# An antibody Fv against the loops of HypA

The surface covered by this antibody was made almost entirely of loops, with exposed phenylalanines, acidic side chains and a serine offering a mixture of greasy and polar chemistry. It belonged to HypA, a bacterial hydrogenase maturation factor.

Target sequence: MHEMAIAQSIIEIVEREARKHNSSGVRKVKVQIGEFSGVVKEALEFSFEIAKSGTVAENAELEIEIVEFKARCKVCGFEINGVDDFNLFCSRCGDPMEIVSGREMRVEYIEIE

Starting Fv: VH: QVQLQQSGADLVRPGASVKLSCTASGFTITGYHIHWVKQRPEQGLEWIGRIYPGFGNTKYAPKFQDKATLTADTSSNTAYLQLSSLTSEDTAVYYCGRPYRIASWGQGTTLTVSS VL: DIVMTQSQKLMSTSVGDRVSITCKASQIIELLLAWYQQKPGQSPKPLIYLTSRRQTGVPDRFTGSGSGTDFTLTINNVQSDDLADYFCLQSYSPTNTFGAGTKLELK

Here is the predicted structure of the unmutated complex.
């Protein structure tokens, strides 16, 4: 359900972008999905296959880039990457971390035919 | 390949101290938290604490604050768990691990405290 | 400390069944919940991190879900190889905590 709503939103964006370029076909849709977004990649892929039917994106390949979790301490500037360090408290000073990336859910680009 | 290799089984007397080791290969420990977990026979998993070897910072579960000391030697890429004032309650298997996306856990070290 | 409650200590099932193992946090922990599988004599095996993301090599019949305080590990089409203990772990707090575990066994 959640991923279906996201897939439908992606299709709406793709249709708007295709109209701006007077294109009737889209070959690829590139999206960014954050590690900390709660989105299940496989469920979004399934939902996109359903949502794209009868649209300008009917024959489009969905390419999903998983964006790694990244956070920075607001106090001391220490940064962590999401690879094996999902820690919301700074290892140097103990203050809360600010999430810099990993919550993304956006269309990066499309490729038209 | 990310791996953690733990020291072998140990048999110690009550009242003694022991230092268990956990050597990493396939990554450098200074960029990650290394966690330690205790499991007594036929019991669940208990989180002991973690160390960030890059800064030497530690966090402990309250139960282990006065029992465990976590250290690391970055030159040998090895983390250590020291347990003090051993009693029969410390008889357990001890695991070290790097959790999250590329999780890797050691094979465990069996510690037996026997009079 | 954040208490993680696995109210089901023991669950009996049959091969082919769907089972759901629950884990409840004493406070909101966002998505910072992991699941581990453990068979006798073995190290804990990571299954799920960030509530719903499968570790590499974990079959897709294992799914994680939940939010806030209520989390679930679902095993579809249970295989005999899935008979094990299952533990949840929160990493929201700097002091992590495990649930007490749920044993899955055959009827």
């Amino acid at each position: 359900m959640h991923e279906m709503a996201i897939a439908q939103s992606i299709i709406e964006i793709v249709e708007r972008e295709a109209r701006k370029h007077n294109s009737s076909g889209v070959r690829k849709v590139k999206v960014q999905i954050g590690e900390f977004s709660g989105v299940v990649k496989e469920a979004l892929e399934f939902s996109f296959e359903i949502a794209k039917s009868g649209t300008v994106a009917e024959n489009a390949e969905l390419e999903i880039e998983i964006v790694e979790f990244k956070a920075r301490c607001k106090v001391c500037g220490f940064e962590i990457n999401g690879v094996d360090d999902f820690n919301l408290f700074c290892s140097r000073c103990g203050d809360p971390m600010e999430i810099v990336s990993g919550r993304e859910m956006r269309v990066e680009y499309i490729e038209i035919e | 390949q990310v791996q953690l290799q733990q020291s072998g089984a140990d048999l110690v007397r009550p009242g003694a101290s022991v230092k268990l080791s956990c050597t990493a290969s396939g990554f450098t420990i200074t960029g990650y938290h290394i966690h330690w977990v205790k499991q007594r026979p036929e019991q669940g998993l208990e989180w002991i604490g973690r160390i960030y070897p890059g800064f030497g910072n530690t966090k402990y579960a309250p139960k282990f604050q006065d029992k465990a000391t976590l250290t690391a030697d970055t030159s040998s890429n090895t983390a250590y768990l020291q347990l003090s004032s051993l009693t029969s309650e410390d008889t357990a298997v001890y695991y070290c691990g790097r959790p999250y996306r590329i999780a890797s856990w050691g094979q465990g070290t069996t510690l037996t405290v026997s009079s | 400390d954040i208490v993680m409650t696995q109210s089901q200590k023991l669950m009996s099932t049959s091969v082919g069944d769907r089972v759901s193992i629950t884990c409840k946090a004493s406070q909101i922990i966002e998505l910072l919940l992991a699941w581990y599988q453990q068979k006798p004599g073995q190290s804990p095996k990571p299954l799920i991190y960030l509530t719903s993301r499968r570790q590499t090599g974990v079959p897709d019949r294992f799914t994680g879900s939940g939010s806030g305080t209520d989390f679930t590990l679902t095993i579809n089409n249970v295989q005999s190889d899935d008979l094990a203990d299952y533990f949840c772990l929160q990493s929201y707090s700097p002091t992590n905590t495990f649930g007490a575990g749920t044993k899955l066994e055959l009827k």

Nothing was measured: the complexes were modelled, and every effect on binding was estimated from their computed interfaces. Each mutant was built on the best design so far, called the template. Antibody residues are marked VH or VL, unmarked residues belong to HypA, and numbering is sequential along each chain.

## Around target Ser91

The first mutant combined VH Asn57Thr with VL Tyr92Phe, and its predicted affinity was much higher. VH Thr57, in CDR-H2, kept the asparagine's hydrogen bond to the Ser91 backbone, while VL Phe92, in CDR-L3, lay against Leu88 as the tyrosine had. Elsewhere, VL Tyr49 reached Phe86 and salt bridges to Glu42 and Glu68 disappeared. These contacts did not readily explain so large a gain. The mutant became the template.

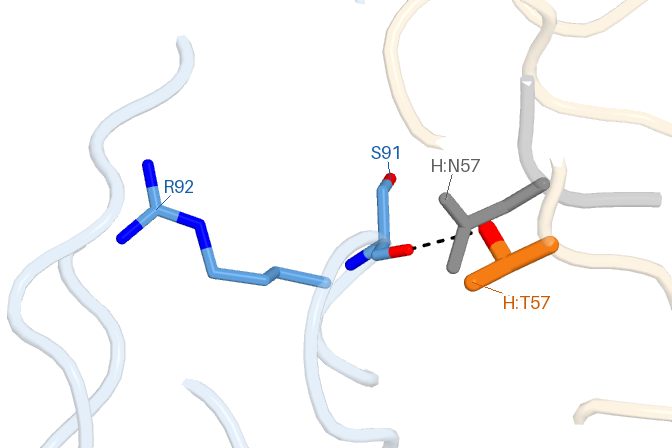
VH Asn57Thr beside target Ser91 and Arg92, with the old side chain gray, the new one orange and target residues blue, as in all the close-ups. Each close-up shows one of several predicted models, with close polar atoms joined by dashes; a bond that most other predictions lack is treated as absent in the text.

VH His33Arg with VH Phe55Tyr was predicted to impair binding severely. In the template, VH His33 of CDR-H1 hydrogen-bonded to Asp85 and Ser91, and VH Phe55 of CDR-H2 rested on Phe78, Ser91 and Arg92. The mutant could not be placed reliably on HypA, so any clash from the longer arginine or the added hydroxyl remained conjecture.

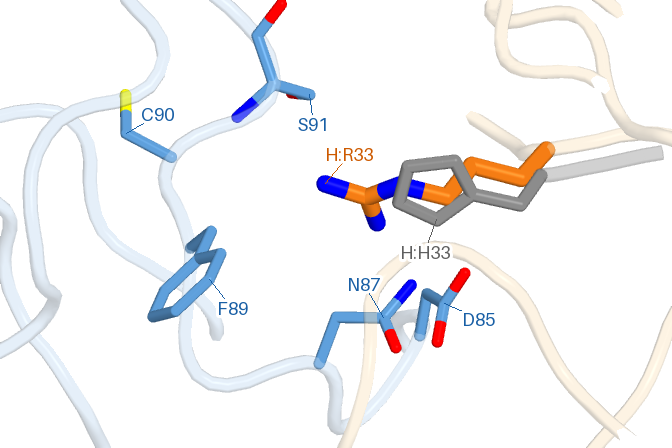
VH His33Arg with target Asp85, Asn87, Phe89, Cys90 and Ser91.

## The patch at target Phe36 and Leu88

Making VH Arg50Asn, VL Leu32Ile and VL Leu50His together left predicted affinity about the same. VH Arg50 had only grazed Asn87, so there was little to lose. VL Ile32, in CDR-L1, held Phe36 and Leu88 and added Phe86; VL His50, in CDR-L2, held Phe36 and Phe86 and added Val83. The hydrophobic patch stayed covered, which may explain the tolerance. The template was unchanged.

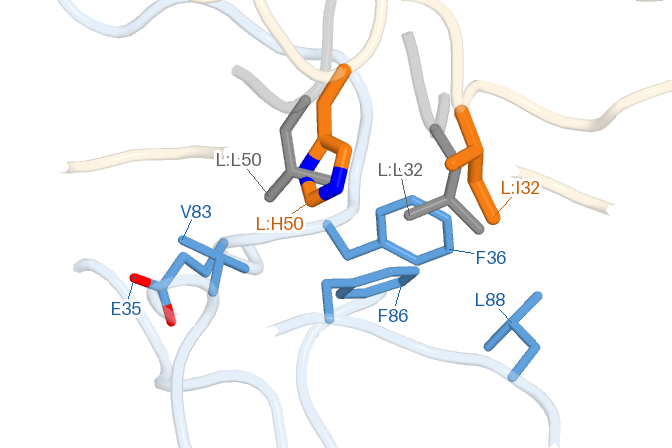
VL Leu32Ile and VL Leu50His with target Glu35, Phe36, Val83, Phe86 and Leu88.

With VH Tyr32Gly and VL Leu32Trp, predicted affinity fell sharply. Glycine gave up most of the tyrosine's contact with Asp84. The tryptophan reached beyond Phe36 and Leu88 to Phe69 and Phe86, yet this wider coverage did not rescue the mutant. Either the missing VH ring or the extra VL bulk could have been responsible.

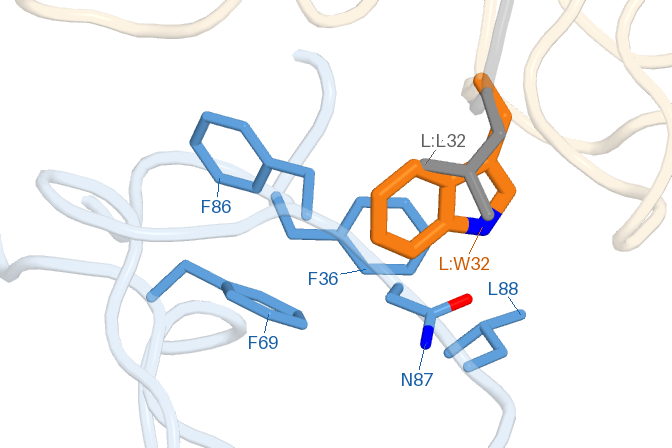
VL Leu32Trp among target Phe36, Phe69, Phe86, Asn87 and Leu88.

The pair VH Phe55Leu and VL Leu32Asn also gave a much lower predicted affinity. VH Leu55 still met Phe78, Ser91 and Arg92, though without a flat aromatic face. VL Asn32 kept Phe36 but lost Leu88. A polar amide is a poor partner for such greasy side chains, making it a plausible contributor.

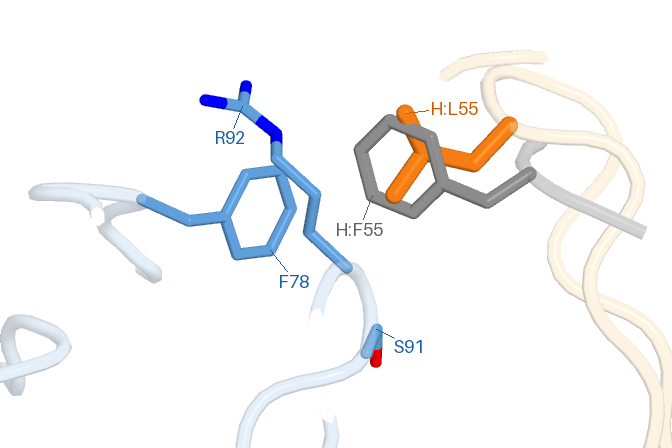
VH Phe55Leu against target Phe78, Ser91 and Arg92.

## CDR-H3 and the acidic loop

VH Arg101Tyr and VL Leu31Ser were together predicted to impair binding greatly. The arginine had formed a salt bridge with Glu35 and lain along Gly82 and Val83; tyrosine retained only Val83. The small serine in CDR-L1 hardly reached Phe36 and Gly38, which leucine had covered. The whole Fv shifted, perhaps because it had lost a charge pair and a hydrophobic support at once.

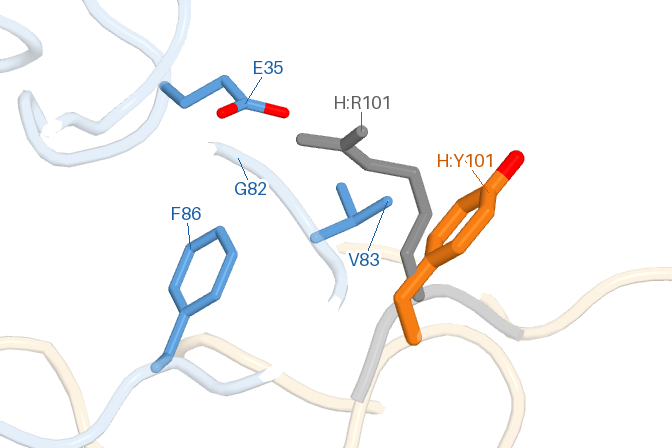
VH Arg101Tyr with target Glu35, Gly82, Val83 and Phe86.

Predicted affinity was lower for VH Tyr100Arg with VL Leu31Ile. The isoleucine preserved the contacts with Phe36 and Gly38. The arginine traded the tyrosine's packing on Asp85 and Phe86 for contact with Asp84 and a hydrogen bond to the Val83 backbone, and neighboring VH Arg101 let go of Val83. Adding positive charge near the aspartates had not produced a new salt bridge.

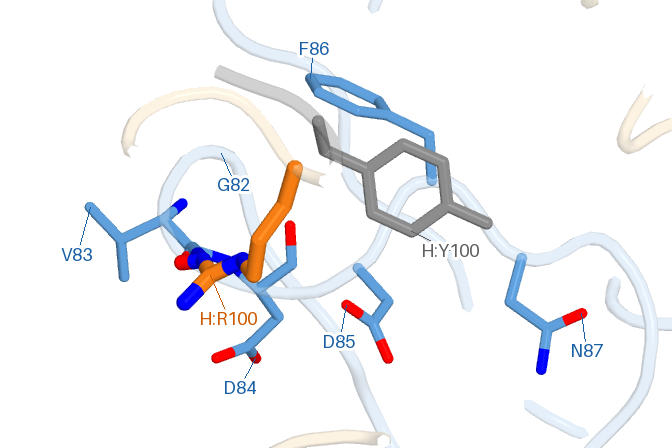
VH Tyr100Arg beside the target loop from Gly82 to Asn87.

A mutant carrying VH Tyr32Phe, VH Phe55Gln and VL Leu31Glu was predicted to bind far more weakly. No dependable arrangement of the complex emerged. Chemically, it put polar groups where hydrophobic ones had met Phe78 and Phe36, which seemed more disruptive than removing a hydroxyl near Asp84, but the effects could not be separated.

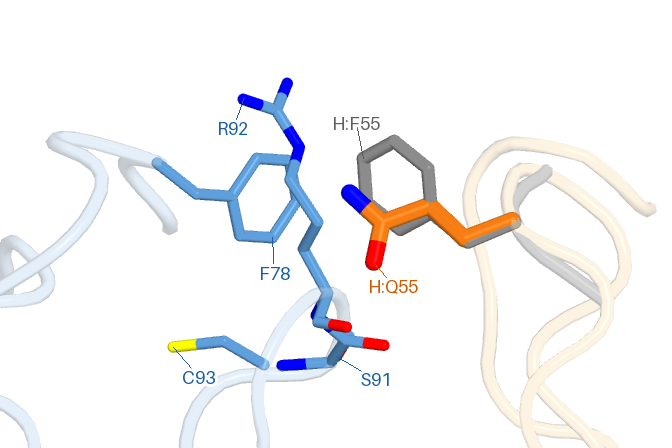
VH Phe55Gln, with the mutant overlaid on the template's pose, near target Phe78, Ser91, Arg92 and Cys93.

VH Tyr100Met, VL Arg53Gln and VL Pro94Gln were jointly predicted to improve binding. Methionine kept Asp85 and Phe86 and added Asp84, perhaps because a flexible chain could follow the loop more closely than a ring. VL Gln53, in CDR-L2, kept the hydrogen bond to the Val39 backbone while releasing Glu35, and VL Gln94, in CDR-L3, stayed on Phe89. VH His33 also gained a backbone hydrogen bond with Asp85. All three changes passed into the new template.

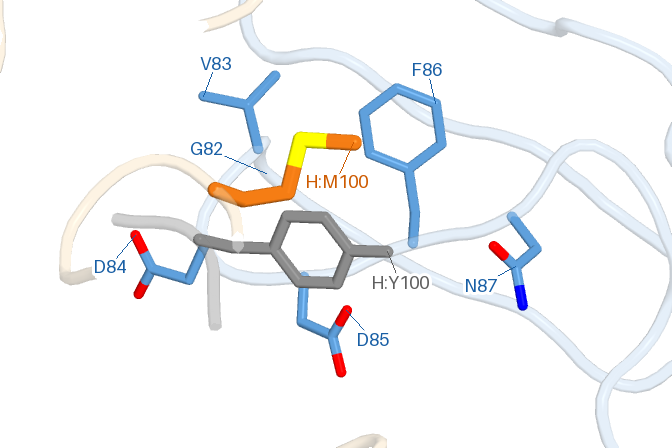
VH Tyr100Met along target residues Gly82 to Asn87.

When VH Met100Tyr was paired with VL Gln94Leu, predicted affinity dropped steeply. The restored tyrosine touched Phe86 but neither aspartate, and VH His33 lost its backbone hydrogen bond with Asp85 and its bond to Asn87. Leucine still met Phe89. The rearrangement around the acidic loop pointed toward the tyrosine, without clearing the leucine.

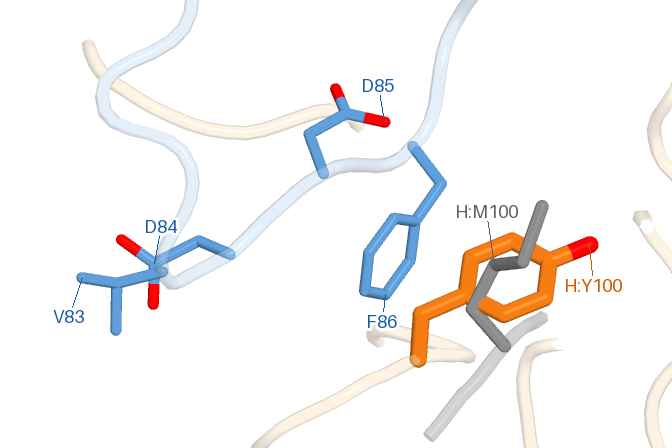
VH Met100Tyr with target Val83, Asp84, Asp85 and Phe86.

## Polar contacts at target Asp85, Asn87 and Ser91

The changes VH His33Phe, VH Arg101Lys and VL Leu50Val were predicted to impair binding substantially. Phenylalanine sat against Asp85 and Ser91, but its ring could not hydrogen-bond, and the histidine's bonds to those residues and Asn87 vanished. Lysine paired with Glu35, whereas arginine in this template had paired with Asp84. The shorter valine lost Val83. Each loss could have contributed.

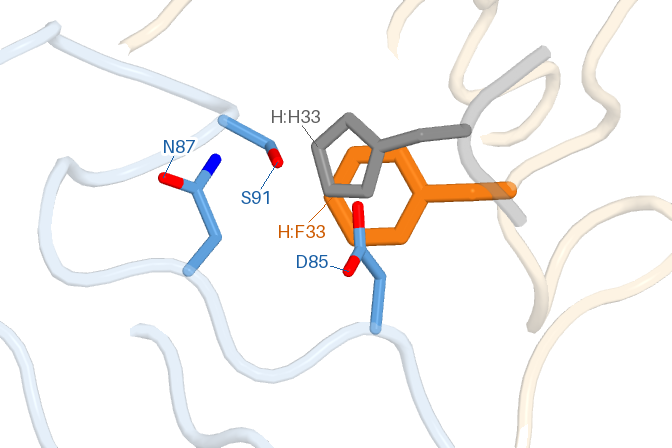
VH His33Phe facing target Asp85, Asn87 and Ser91.

VH Gly31Leu, VH Tyr52Phe and VL Tyr49Ser gave a lower predicted affinity. Leucine, like glycine, only brushed Asp85, while VH Phe52 kept Ser91 and gained Phe78. Serine at the VL framework position lost a marginal contact with Val83. These local differences explained little, although VH Met100 also came away from Asp85 and Phe86, suggesting an indirect effect on CDR-H3.

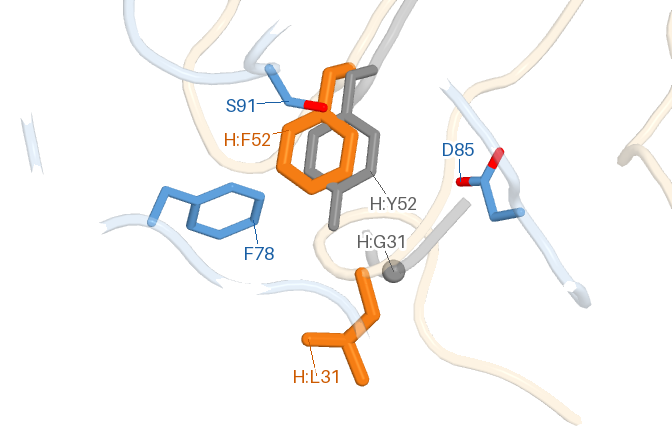
VH Tyr52Phe and VH Gly31Leu with target Phe78, Asp85 and Ser91.

For VH His33Asn with VL Gln53Arg, the prediction was again weaker binding. Asparagine preserved the hydrogen bonds to Asp85 and Ser91, but not the bond to Asn87 or the ring's packing on Asp85. The returning arginine lost the Val39 hydrogen bond and merely skimmed Glu35. The decline was milder than in the mutants with arginine or phenylalanine at VH 33, consistent with a partial mimic of histidine.

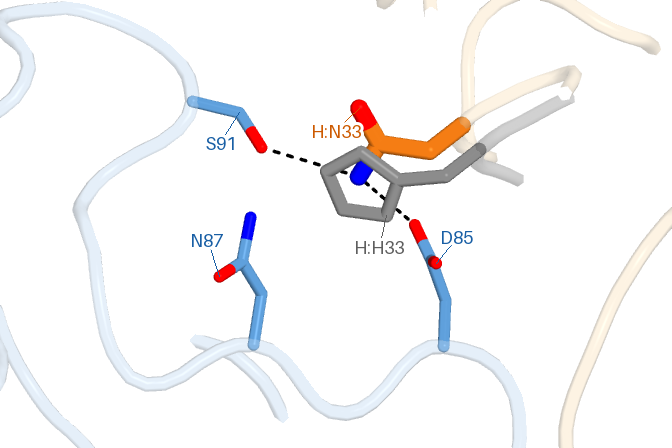
VH His33Asn near target Asp85, Asn87 and Ser91.

## The edges and center of the interface

VL Glu30Gln together with VL Gln94Tyr lowered predicted affinity considerably. The glutamate in CDR-L1 had formed a salt bridge with Arg103; neutral glutamine could not, and made only glancing contact with Phe36 and Leu88. Tyrosine, despite its ring, hardly engaged Phe89. Both changes therefore gave up an interaction.

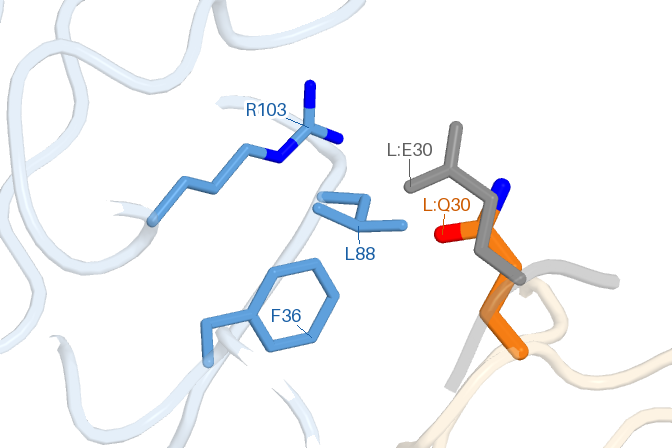
VL Glu30Gln with target Phe36, Leu88 and Arg103.

The combination of VH Tyr52Asn, VH Arg101Phe and VL Ser93Ala had a far lower predicted affinity. Its position on HypA was too uncertain to read contacts from. VL Ser93 had been peripheral, so likelier causes were removal of the ring against Ser91 or of the charge that paired with Asp84.

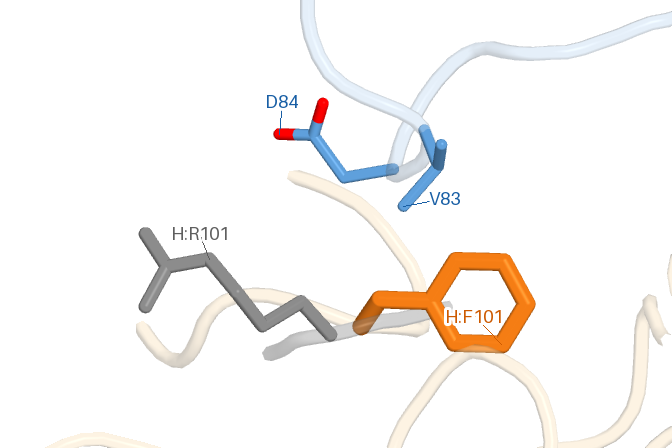
VH Arg101Phe beside target Val83 and Asp84.

VH Phe55Gly, VL Leu50Ile and VL Gln94Tyr were predicted to impair binding heavily. This complex also lacked a trustworthy model. Glycine left no side chain to cover Phe78, Ser91 and Arg92, while isoleucine altered the branching beside Phe36, Val83 and Phe86. The tyrosine facing Phe89 had already appeared in another much weaker prediction.

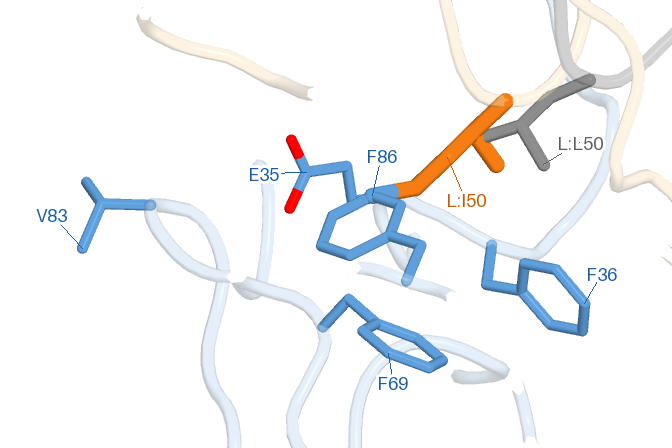
VL Leu50Ile among target Glu35, Phe36, Phe69, Val83 and Phe86.

## Around target Asp84 and Asp85

With VH Tyr32Lys and VH Pro99Leu, predicted affinity was higher. Lysine lay against Asp85 as tyrosine had, without a salt bridge of its own, and leucine only lightly touched Asp84. The larger differences were nearby: VH Arg98 formed a salt bridge with Asp85, and VH His33 settled against Phe86 and Asn87, though it lost its hydrogen bond to the latter. Added positive charge or a backbone freed from proline might have helped. This mutant became the template.

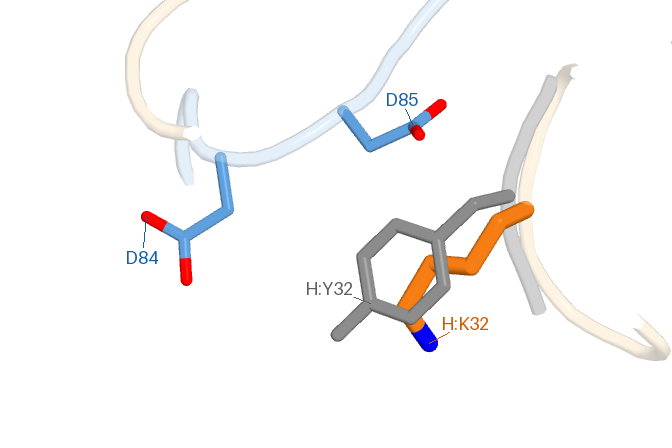
VH Tyr32Lys beside target Asp84 and Asp85.

VH Phe55Met with VH Met100Tyr brought a large fall in predicted affinity. VH Met55 retained Arg92 but lost Phe78 and Ser91. VH Tyr100 kept Asp85 and Phe86 and even hydrogen-bonded to the Phe86 backbone, yet the salt bridge between VH Arg98 and Asp85 was gone. Either site could account for the decline, and the template stood.

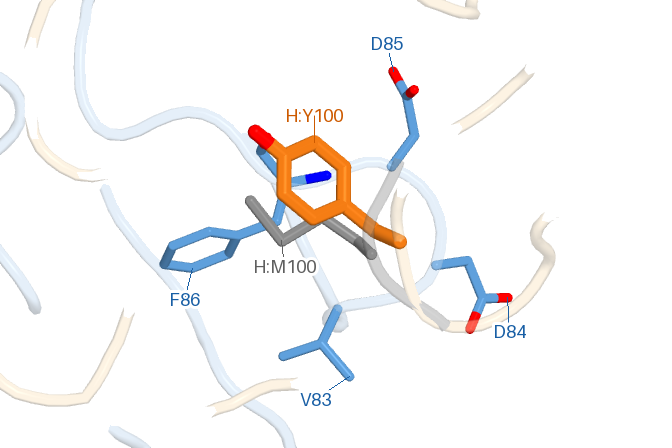
VH Met100Tyr against target Val83, Asp84, Asp85 and Phe86.

## What the HypA surface favored

The best design carried VH Tyr32Lys, Asn57Thr, Pro99Leu and Tyr100Met, with VL Arg53Gln, Tyr92Phe and Pro94Gln. Its interface was modelled with confidence, and its predicted affinity was far above that of the starting Fv.

Final Fv: VH: QVQLQQSGADLVRPGASVKLSCTASGFTITGKHIHWVKQRPEQGLEWIGRIYPGFGTTKYAPKFQDKATLTADTSSNTAYLQLSSLTSEDTAVYYCGRLMRIASWGQGTTLTVSS VL: DIVMTQSQKLMSTSVGDRVSITCKASQIIELLLAWYQQKPGQSPKPLIYLTSQRQTGVPDRFTGSGSGTDFTLTINNVQSDDLADYFCLQSFSQTNTFGAGTKLELK

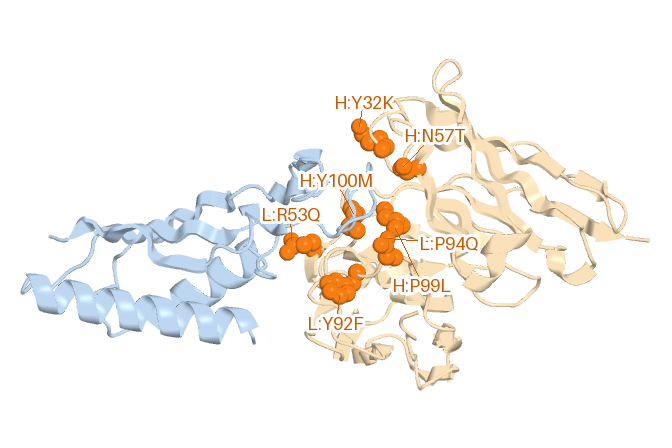
The final complex, with HypA pale blue, the Fv pale orange and side chains that differ from the start as orange spheres.

Because changes always came in groups, the preferences at individual positions were inferences. At the acidic loop, the predictions favored VH Arg98 and VH Arg101 as partners for Asp85 and Asp84, with VH Lys32 alongside, flexible VH Met100 against Asp85 and Phe86, and backbone hydrogen bonds from CDR-H3. They favored the compact polar ring of VH His33 between Asp85 and Ser91, and VH Phe55 over Phe78, Ser91 and Arg92, supported by VH Tyr52 and VH Thr57. Every mutant that replaced VH His33, VH Phe55 or VH Arg101 had lower predicted affinity.

Across Phe36, Phe86 and Leu88, the predictions favored medium-sized hydrophobic side chains at VL 31, 32 and 50, with VL Phe92 beside them, although histidine at VL 50 was tolerated in one combination. Around that patch they favored VL Glu30 opposite Arg103, VL Gln53 at the Val39 backbone and VL Gln94 on Phe89.

They argued against serine or glutamate at VL 31, asparagine or tryptophan at VL 32, leucine or tyrosine at VL 94, and a return to tyrosine at VH 100. Above all, they favored keeping charged and hydrogen-bonding partners on the acidic loop while the neighboring phenylalanines stayed covered.